# Tuning an antibody Fv against a DUF1844 protein

The target is a DUF1844 domain-containing protein from Actinomycetota, and the sequence here may be a single domain of it. The site is a mostly helical surface with a short stretch of loop, mixing hydrophobic, polar and acidic side chains.

Target: MSDESDDFSEPPTDDDFAELDRELQEARARVAEAPVETVITNHAVGLYELAAIHLSASPPDLEAAALAIDAFACLIEGLAGRLGEESSTLEAALANIRMAFVQVKQMTAGEAQAE

Starting Fv: VH: EVQLVQSGPELKKPGASVKVSCKASGYFIIDLYINWVRQAPGQGLEWMGWIDVGTGETTYADDFKGRFVFSLDTSVSTAYLQISSLKAEDTAVYYCERGPYDSNWGQGTLVTVSS VL: DIQVTQSPSSLSASVGDRVTITCITSTDVGLNLNWYQQKPGKVPKLLISGAIILEPGVPSRFSGSGSGTDFTLTISSLQPEDVATYYCLQDYNDTATFGQGTKVEIK

In silico complex, binder last:
Amino acid sequence: MSDESDDFSEPPTDDDFAELDRELQEARARVAEAPVETVITNHAVGLYELAAIHLSASPPDLEAAALAIDAFACLIEGLAGRLGEESSTLEAALANIRMAFVQVKQMTAGEAQAE
Amino acid sequence: EVQLVQSGPELKKPGASVKVSCKASGYFIIDLYINWVRQAPGQGLEWMGWIDVGTGETTYADDFKGRFVFSLDTSVSTAYLQISSLKAEDTAVYYCERGPYDSNWGQGTLVTVSS
Amino acid sequence: DIQVTQSPSSLSASVGDRVTITCITSTDVGLNLNWYQQKPGKVPKLLISGAIILEPGVPSRFSGSGSGTDFTLTISSLQPEDVATYYCLQDYNDTATFGQGTKVEIK
Repeated sequence: MSDESDDFSEPPTDDDFAELDRELQEARARVAEAPVETVITNHAVGLYELAAIHLSASPPDLEAAALAIDAFACLIEGLAGRLGEESSTLEAALANIRMAFVQVKQMTAGEAQAE
Repeated sequence: EVQLVQSGPELKKPGASVKVSCKASGYFIIDLYINWVRQAPGQGLEWMGWIDVGTGETTYADDFKGRFVFSLDTSVSTAYLQISSLKAEDTAVYYCERGPYDSNWGQGTLVTVSS
Repeated sequence: DIQVTQSPSSLSASVGDRVTITCITSTDVGLNLNWYQQKPGKVPKLLISGAIILEPGVPSRFSGSGSGTDFTLTISSLQPEDVATYYCLQDYNDTATFGQGTKVEIK
């Protein structure tokens, strides 16, 4: 049952640690090269996607979706356009996800009444 | 932005095997899962299944249970699709894609199976 | 697996026309239906998730509606750059299914 499918056939070596360190340094370099606005925009899109996941769940999780939308809004509104070219896209996305939240809330309220 | 870079085109004979790779590059992202999608020449999209990046758990669509195997090597941020006992009808472009809420698709890998 | 029937398989319309594409699923999938656009020679692009949620950067002329088994993608005013094949994808539970696609052309 729980035979060994554990993947510890041998301990890490000095070469394994050197490889991990090199991978970390390369990852840090990639982040440092990206415009900071782009990196922050990707995090904001992650919050948008989190809200969408909870809104589309069966049943929808309105409490979790609302928290994700509020986090997204705090980021967008707190930055007040400082994300440059992406600001208008993210502001439109915030409006869209808020509208989607209202639509989903109305759908779940209608279902409750039908019971 | 995160990029998914797939291995190059493959020309195979019936009965052979092929392994398509899909490497995630860019700054850090917490991936939920990797989808595999097939598109035969001139045809529509077919969802093959997904692999959970965190757990390695796999799910396959009914038509892809058997000869199709998804796997991961997290040390190099790479997902794989292996197809065994290749048939002519396996000729297609194979895409990897990160989640339904993200436009990050690999560029596709053409696998051609001919005698 | 859940079956998805997409219609029409193709359509031709003029710039400015309202275009509707429908998907019907074999079982109730709630809001778990997505819409993709694939332009000729390009990889697919997600337009709408959760049946109604427009992806960031997608033009507002695109909208999605429906829940349960009947879903619609609407392009309120067709533009030349909207020439593409459109697919719905149900992703209820742990499996997914594409519709067969709708090829949209300008006449």

Structures and binding effects alike are computed, so treat them as plausible estimates rather than measurements. Numbering is sequential along each chain. Each design is compared with its parent, the best design up to that point.

At the start, light CDR-L2 lies across target Tyr48, Ala52 and Ala100, CDR-L1 reaches target Ser56 and Val104, and heavy CDR-H3 covers target Glu49 and Ile53.

## CDR-H3 and the light-chain loops

With the parent as the baseline, heavy Tyr101Arg plus light Ile53Val sharply lowers predicted affinity. In the parent, the tyrosine rests on target Glu49 and Ile53, while the isoleucine nestles among target Tyr48, Ala52, Leu55 and Ile97. The variant cannot be placed reliably. Lost hydrophobic packing is a plausible cause, but either substitution could be responsible. The parent stays.

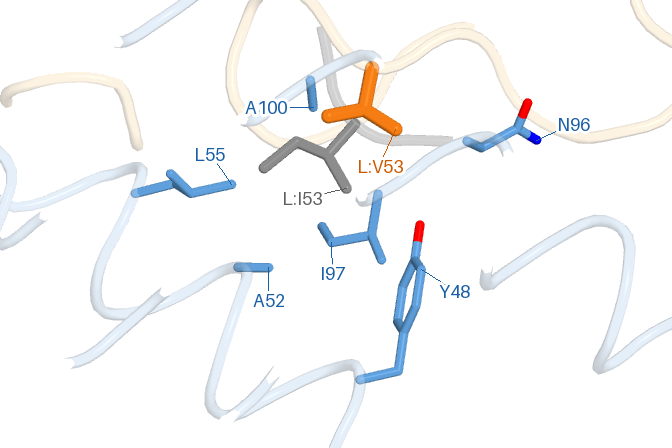
Light Ile53Val among target Tyr48, Ala52, Leu55 and Ile97, with the old side chain gray, the new one orange and target residues blue. In every panel, a dashed line is a polar contact in that particular model; the text goes by what most predictions agree on, which may be fewer bonds.

In the presence of light Leu31Ser and Tyr92Phe, modelled binding appears greatly diminished. Light Leu31 in CDR-L1 normally covers target Ser56, Val104 and Met107, whereas light Tyr92 in CDR-L3 only grazes target Ser58. No dependable complex emerges. Trading leucine for a small polar residue seems the likelier problem, and both substitutions are dropped.

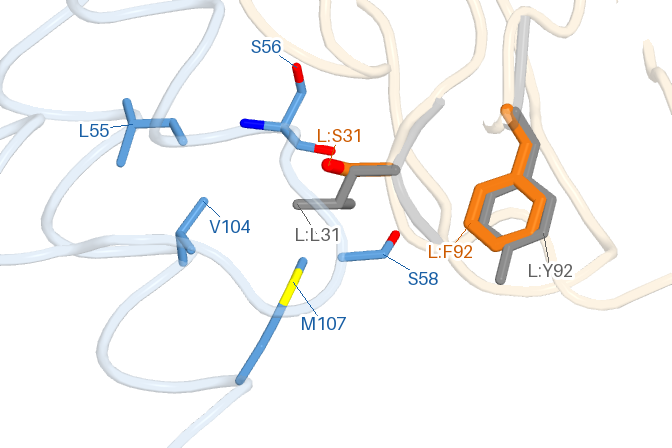
Light Leu31Ser and Tyr92Phe, overlaid on the parent's pose, near target Ser56, Ser58, Val104 and Met107.

Flagging heavy Tyr101Lys with heavy Asp102Thr: probably tighter than the parent, by prediction. Lysine keeps the tyrosine's contact with target Ile53 but not with target Glu49, and no salt bridge appears. Threonine sits against that glutamate, where aspartate had brought a second negative charge. Relief of repulsion may explain the gain. Both substitutions carry forward.

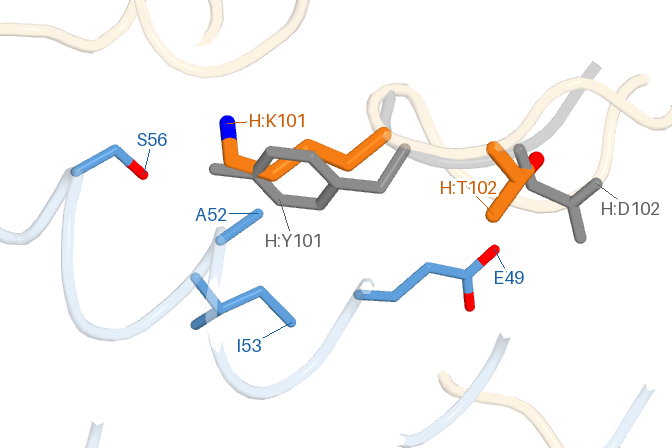
Heavy Tyr101Lys and Asp102Thr beside target Glu49 and Ile53.

## CDR-H1 and the base of CDR-L2

The binder bearing heavy Tyr27Gln and light Gly50Arg is predicted to fall far short of the parent. The original residues only brush target Asn42 and Ser56, respectively, and the variant has no trustworthy placement, so contacts explain little. Arginine may simply not fit where glycine does. Neither is kept.

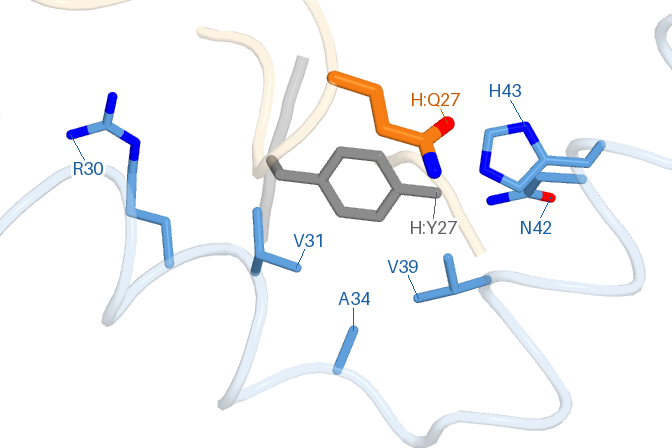
Heavy Tyr27Gln, overlaid on the parent's pose, near target Val39, Asn42 and His43.

Heavy Lys101Tyr with light Ser49Met is expected to leave the Fv better able to bind. Where lysine reaches only target Ile53, tyrosine also covers target Glu49 and Ala52 and hydrogen-bonds to target Ser56. In the light framework, serine hardly reaches target Ala52, but the longer, nonpolar methionine lies against it and target Tyr48. Both may improve the fit, although heavy Thr102 loses its packing on target Glu49. This becomes the parent.

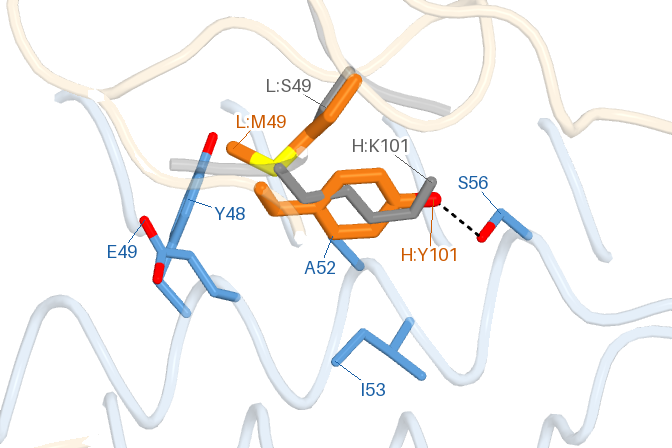
Heavy Lys101Tyr and light Ser49Met with target Tyr48, Glu49, Ala52, Ile53 and Ser56.

## Around target Ser56 and Val104

Upon light Asn32Gln, the complex is predicted to form about as readily. The longer amide keeps the hydrogen bond to target Ser58 but loses the one to the backbone of target Ser56. Elsewhere, heavy Tyr27 gains target Val39 and heavy Tyr101 leaves target Glu49, perhaps an even trade overall. The parent stays.

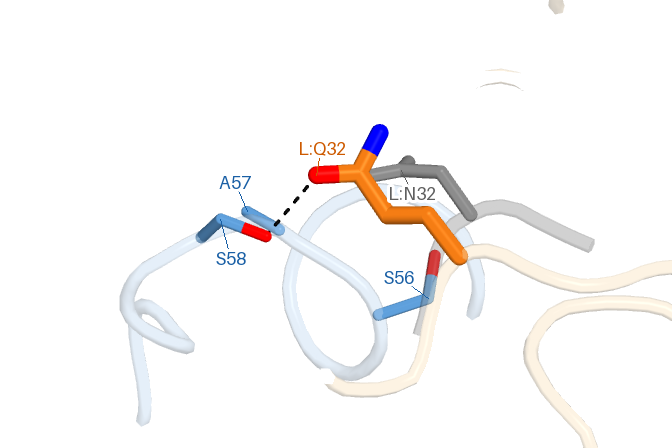
Light Asn32Gln beside target Ser56, Ala57 and Ser58.

Relative to the parent, heavy Thr102His plus light Leu31Val greatly lowers computed affinity. Histidine meets target Val45, replacing threonine's glancing contact with target Glu49. Valine keeps leucine's contact with target Ser56 but falls short of target Val104. Hydrophobic reach at light 31 may matter, though the histidine could share the blame. Both are discarded.

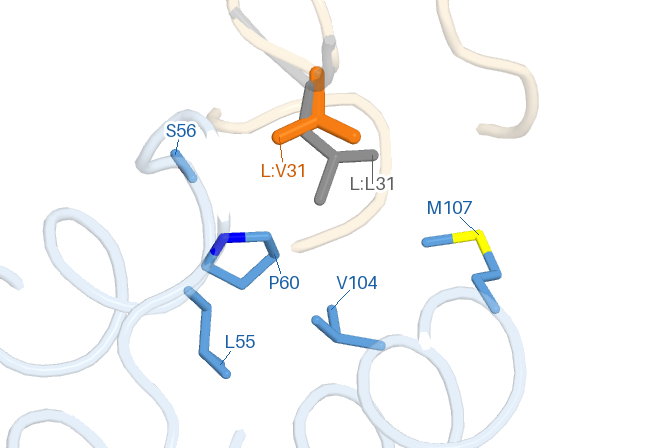
Light Leu31Val near target Ser56, Val104 and Met107.

With heavy Ile30Leu and light Ile52Tyr present, predicted binding appears diminished. Heavy 30 moves from skimming target Glu49 to resting on target Asn42. The tyrosine retains isoleucine's contacts with target Ala100 and Gln103 and adds target Val104, but the Fv shifts. Light Leu54 and Glu55 gain backbone hydrogen bonds to target Asn96, while bonds from light Leu54 to target Tyr48 and from light Asn32 to target Ser56 disappear. Light Met49 also leaves target Ala52. The bulky ring may pry the binder from a better seat. The parent stays.

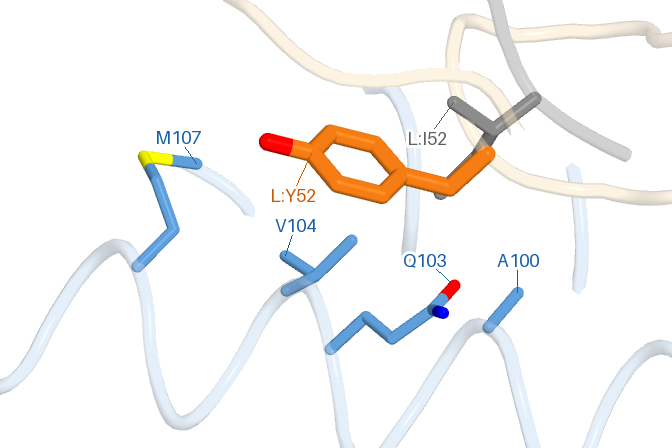
Light Ile52Tyr with target Ala100, Gln103 and Val104.

## Target Glu49 and the edges of the site

Flagging light Glu55Tyr: likely tighter than the parent in the prediction. The CDR-L2 glutamate sits close to the like charge of target Glu49. Tyrosine instead lies against that side chain and hydrogen-bonds to it, apparently turning repulsion into a useful contact. Heavy Ile29 also gains packing on target Gly46, and heavy Tyr101 on target Ser56. The substitution carries forward.

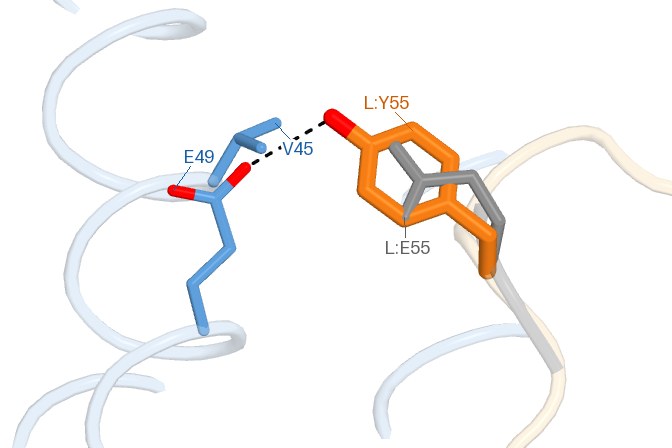
Light Glu55Tyr beside target Val45 and Glu49.

The binder bearing heavy Gly99Gln and light Asn32Gln is modelled to perform like the parent. Neither residue at heavy 99 makes a lasting target contact. Light Gln32 this time keeps the bond to the backbone of target Ser56 and gives up target Ser58, suggesting that one bond suffices. Neither is adopted.

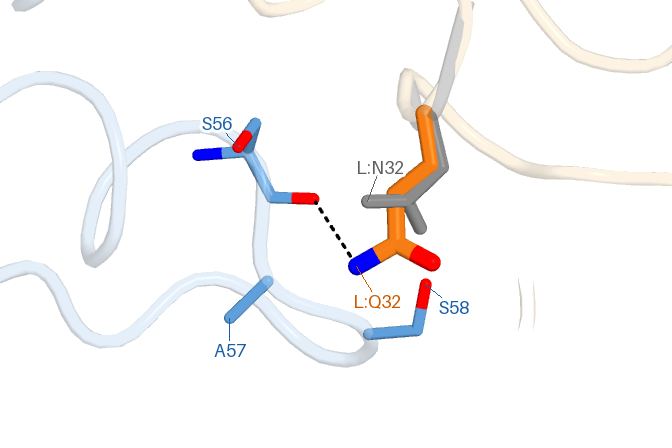
Light Asn32Gln with target Ser56, Ala57 and Ser58.

Light Pro56Gly with light Tyr92Thr is expected to leave the Fv much less able to bind. Proline sits against target Tyr48 and Ala93, which glycine scarcely reaches, and threonine loses tyrosine's faint contact with target Ser58. CDR-L2 gains contacts with target Asn96 and Ala100, but heavy Ile30 and Pro100 leave target Ile53, and heavy Tyr101 loses packing on target Ser56. Proline may supply both packing and loop rigidity, though its effect is not isolated. The parent stays.

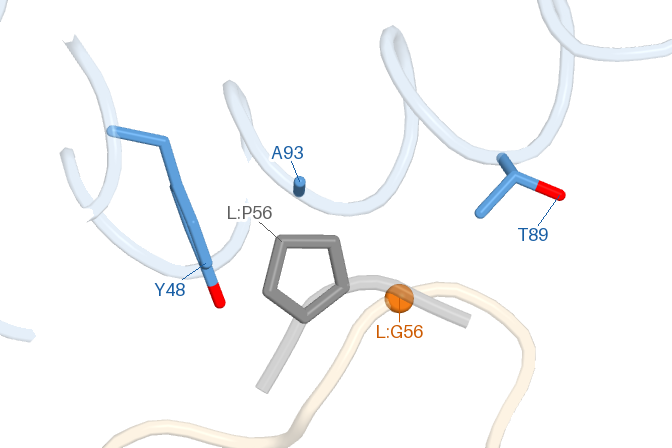
Light Pro56Gly near target Tyr48, Thr89 and Ala93.

Upon light Tyr92His, the modelled complex forms about as readily. Both rings merely graze target Ser58. Light Asn32 loses its hydrogen bonds to target Ser56 and Ser58 without evident cost, so these probably contribute little. The parent is retained.

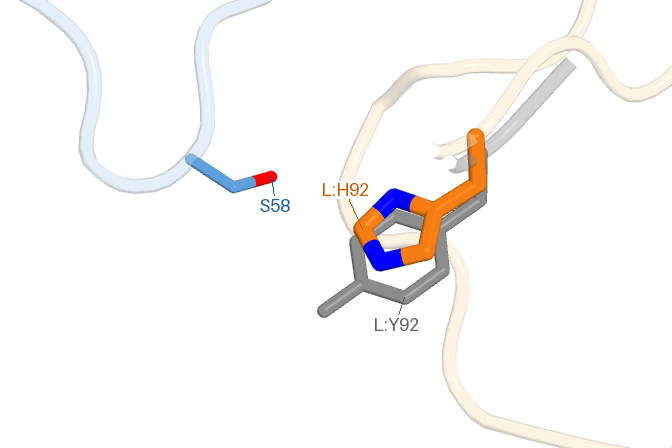
Light Tyr92His beside target Ser58.

## Along the target helix from Tyr48 to Ser56

Against the parent, heavy Tyr101Phe with light Asn32Lys and Tyr55Arg keeps predicted affinity near baseline. Phenylalanine retains target Ala52 and Ile53 and gains Glu49, but loses the packing and hydrogen bond at target Ser56. Lysine swaps asparagine's hydrogen bonds for packing on that serine. Arginine replaces tyrosine's packing and hydrogen bond at target Glu49 with a salt bridge. Gains and losses may cancel, and the parent stays.

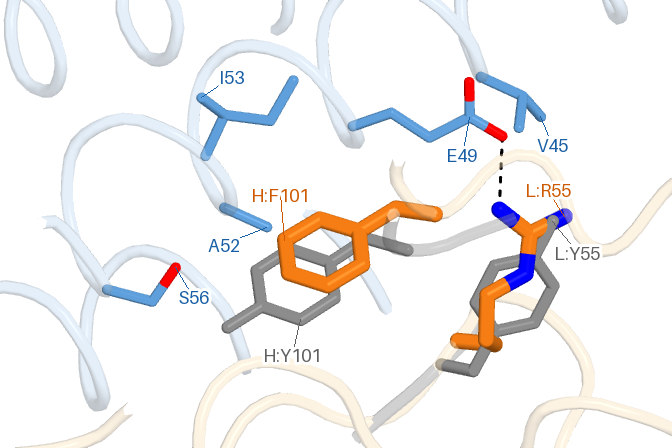
Heavy Tyr101Phe and light Tyr55Arg with target Val45, Glu49, Ala52, Ile53 and Ser56.

In the presence of heavy Tyr101Phe with light Asn32Gln and Tyr92His, computed binding appears enhanced. Phenylalanine holds target Ala52 and Ile53 but releases Ser56. Glutamine keeps only the bond to that serine's backbone, and histidine still skims target Ser58. Although light Ile53 leaves target Ile97, target Glu49 gains packing from heavy Pro100 and a hydrogen bond from heavy Ser103. Each substitution has appeared in a neutral design, so the benefit may come from the combination letting CDR-H3 settle. All three carry forward.

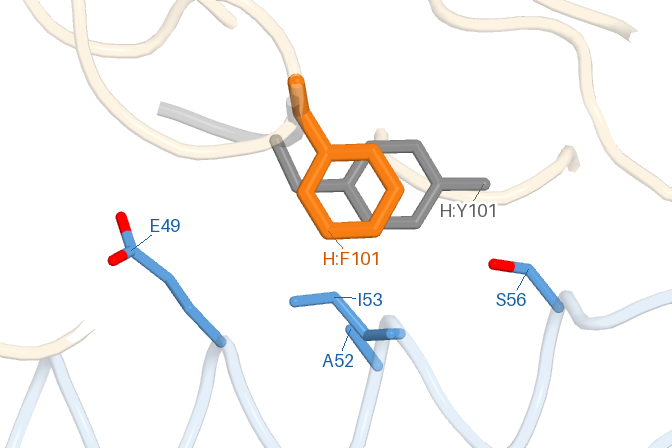
Heavy Tyr101Phe near target Glu49, Ala52, Ile53 and Ser56.

Flagging light Gln32Lys, Ile52Asp and Tyr55Arg: predicted to be far looser than the parent. The original residues engage, in order, the backbone of target Ser56, target Ala100 and Gln103, and target Val45 and Glu49. The variant finds no reliable pose. Since the lysine and arginine are tolerated in an earlier combination, suspicion falls on placing a charged aspartate at a packing position. None is kept.

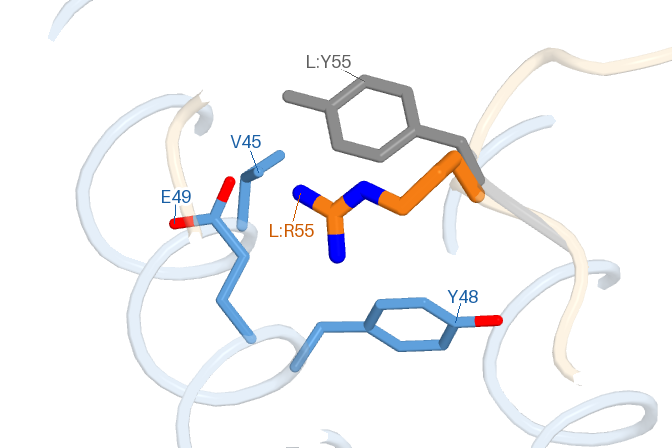
Light Tyr55Arg, overlaid on the parent's pose, near target Val45, Tyr48 and Glu49.

The binder bearing heavy Phe101Tyr and light Leu31Gly is predicted to underperform the parent. Tyrosine regains its packing and hydrogen bond at target Ser56, but heavy Pro100 and Ser103 lose target Glu49. Glycine gives up leucine's hold on target Ser56, Val104 and Met107. Either loss could account for the decline, and the parent stays.

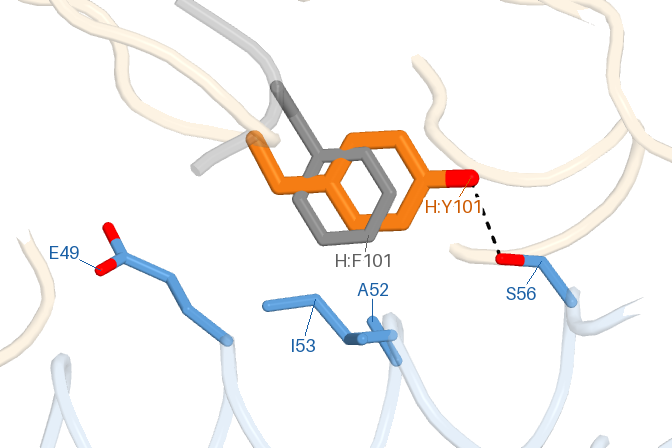
Heavy Phe101Tyr with target Glu49, Ala52, Ile53 and Ser56.

## The whole interface

The best design carries heavy Tyr101Phe and Asp102Thr with light Asn32Gln, Ser49Met, Glu55Tyr and Tyr92His. It is predicted to bind far better than the starting Fv, through a confidently modelled interface.

Final Fv: VH: EVQLVQSGPELKKPGASVKVSCKASGYFIIDLYINWVRQAPGQGLEWMGWIDVGTGETTYADDFKGRFVFSLDTSVSTAYLQISSLKAEDTAVYYCERGPFTSNWGQGTLVTVSS VL: DIQVTQSPSSLSASVGDRVTITCITSTDVGLQLNWYQQKPGKVPKLLIMGAIILYPGVPSRFSGSGSGTDFTLTISSLQPEDVATYYCLQDHNDTATFGQGTKVEIK

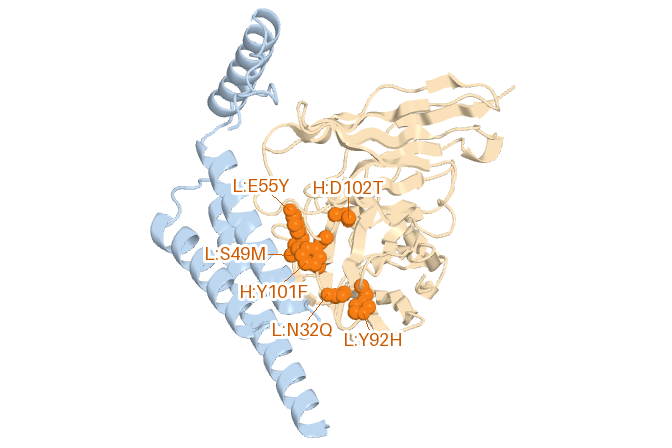
The final complex, with the target pale blue, the binder pale orange and side chains that differ from the start as orange spheres.

The predictions favor surrounding target Glu49 with packing partners and hydrogen-bond donors instead of acids. Tyrosine at light 55 is the clearest case, while threonine at heavy 102 has support only as part of a pair. They also favor an aromatic ring at heavy 101 over target Ala52 and Ile53, together with methionine at light 49 against target Tyr48.

The nonpolar light-chain contacts appear worth preserving: Leu31 on target Val104 and Met107, Ile52 on target Ala100, and Ile53 and Pro56 around target Tyr48. Designs that shrink these residues, or put a charge or bulky ring at light 52, all fare worse, though each carries other substitutions too. Light 32 and 92 allow some variation, and hydrogen bonds to target Ser56 and Ser58 seem less valuable than close hydrophobic fit and compatible chemistry around target Glu49.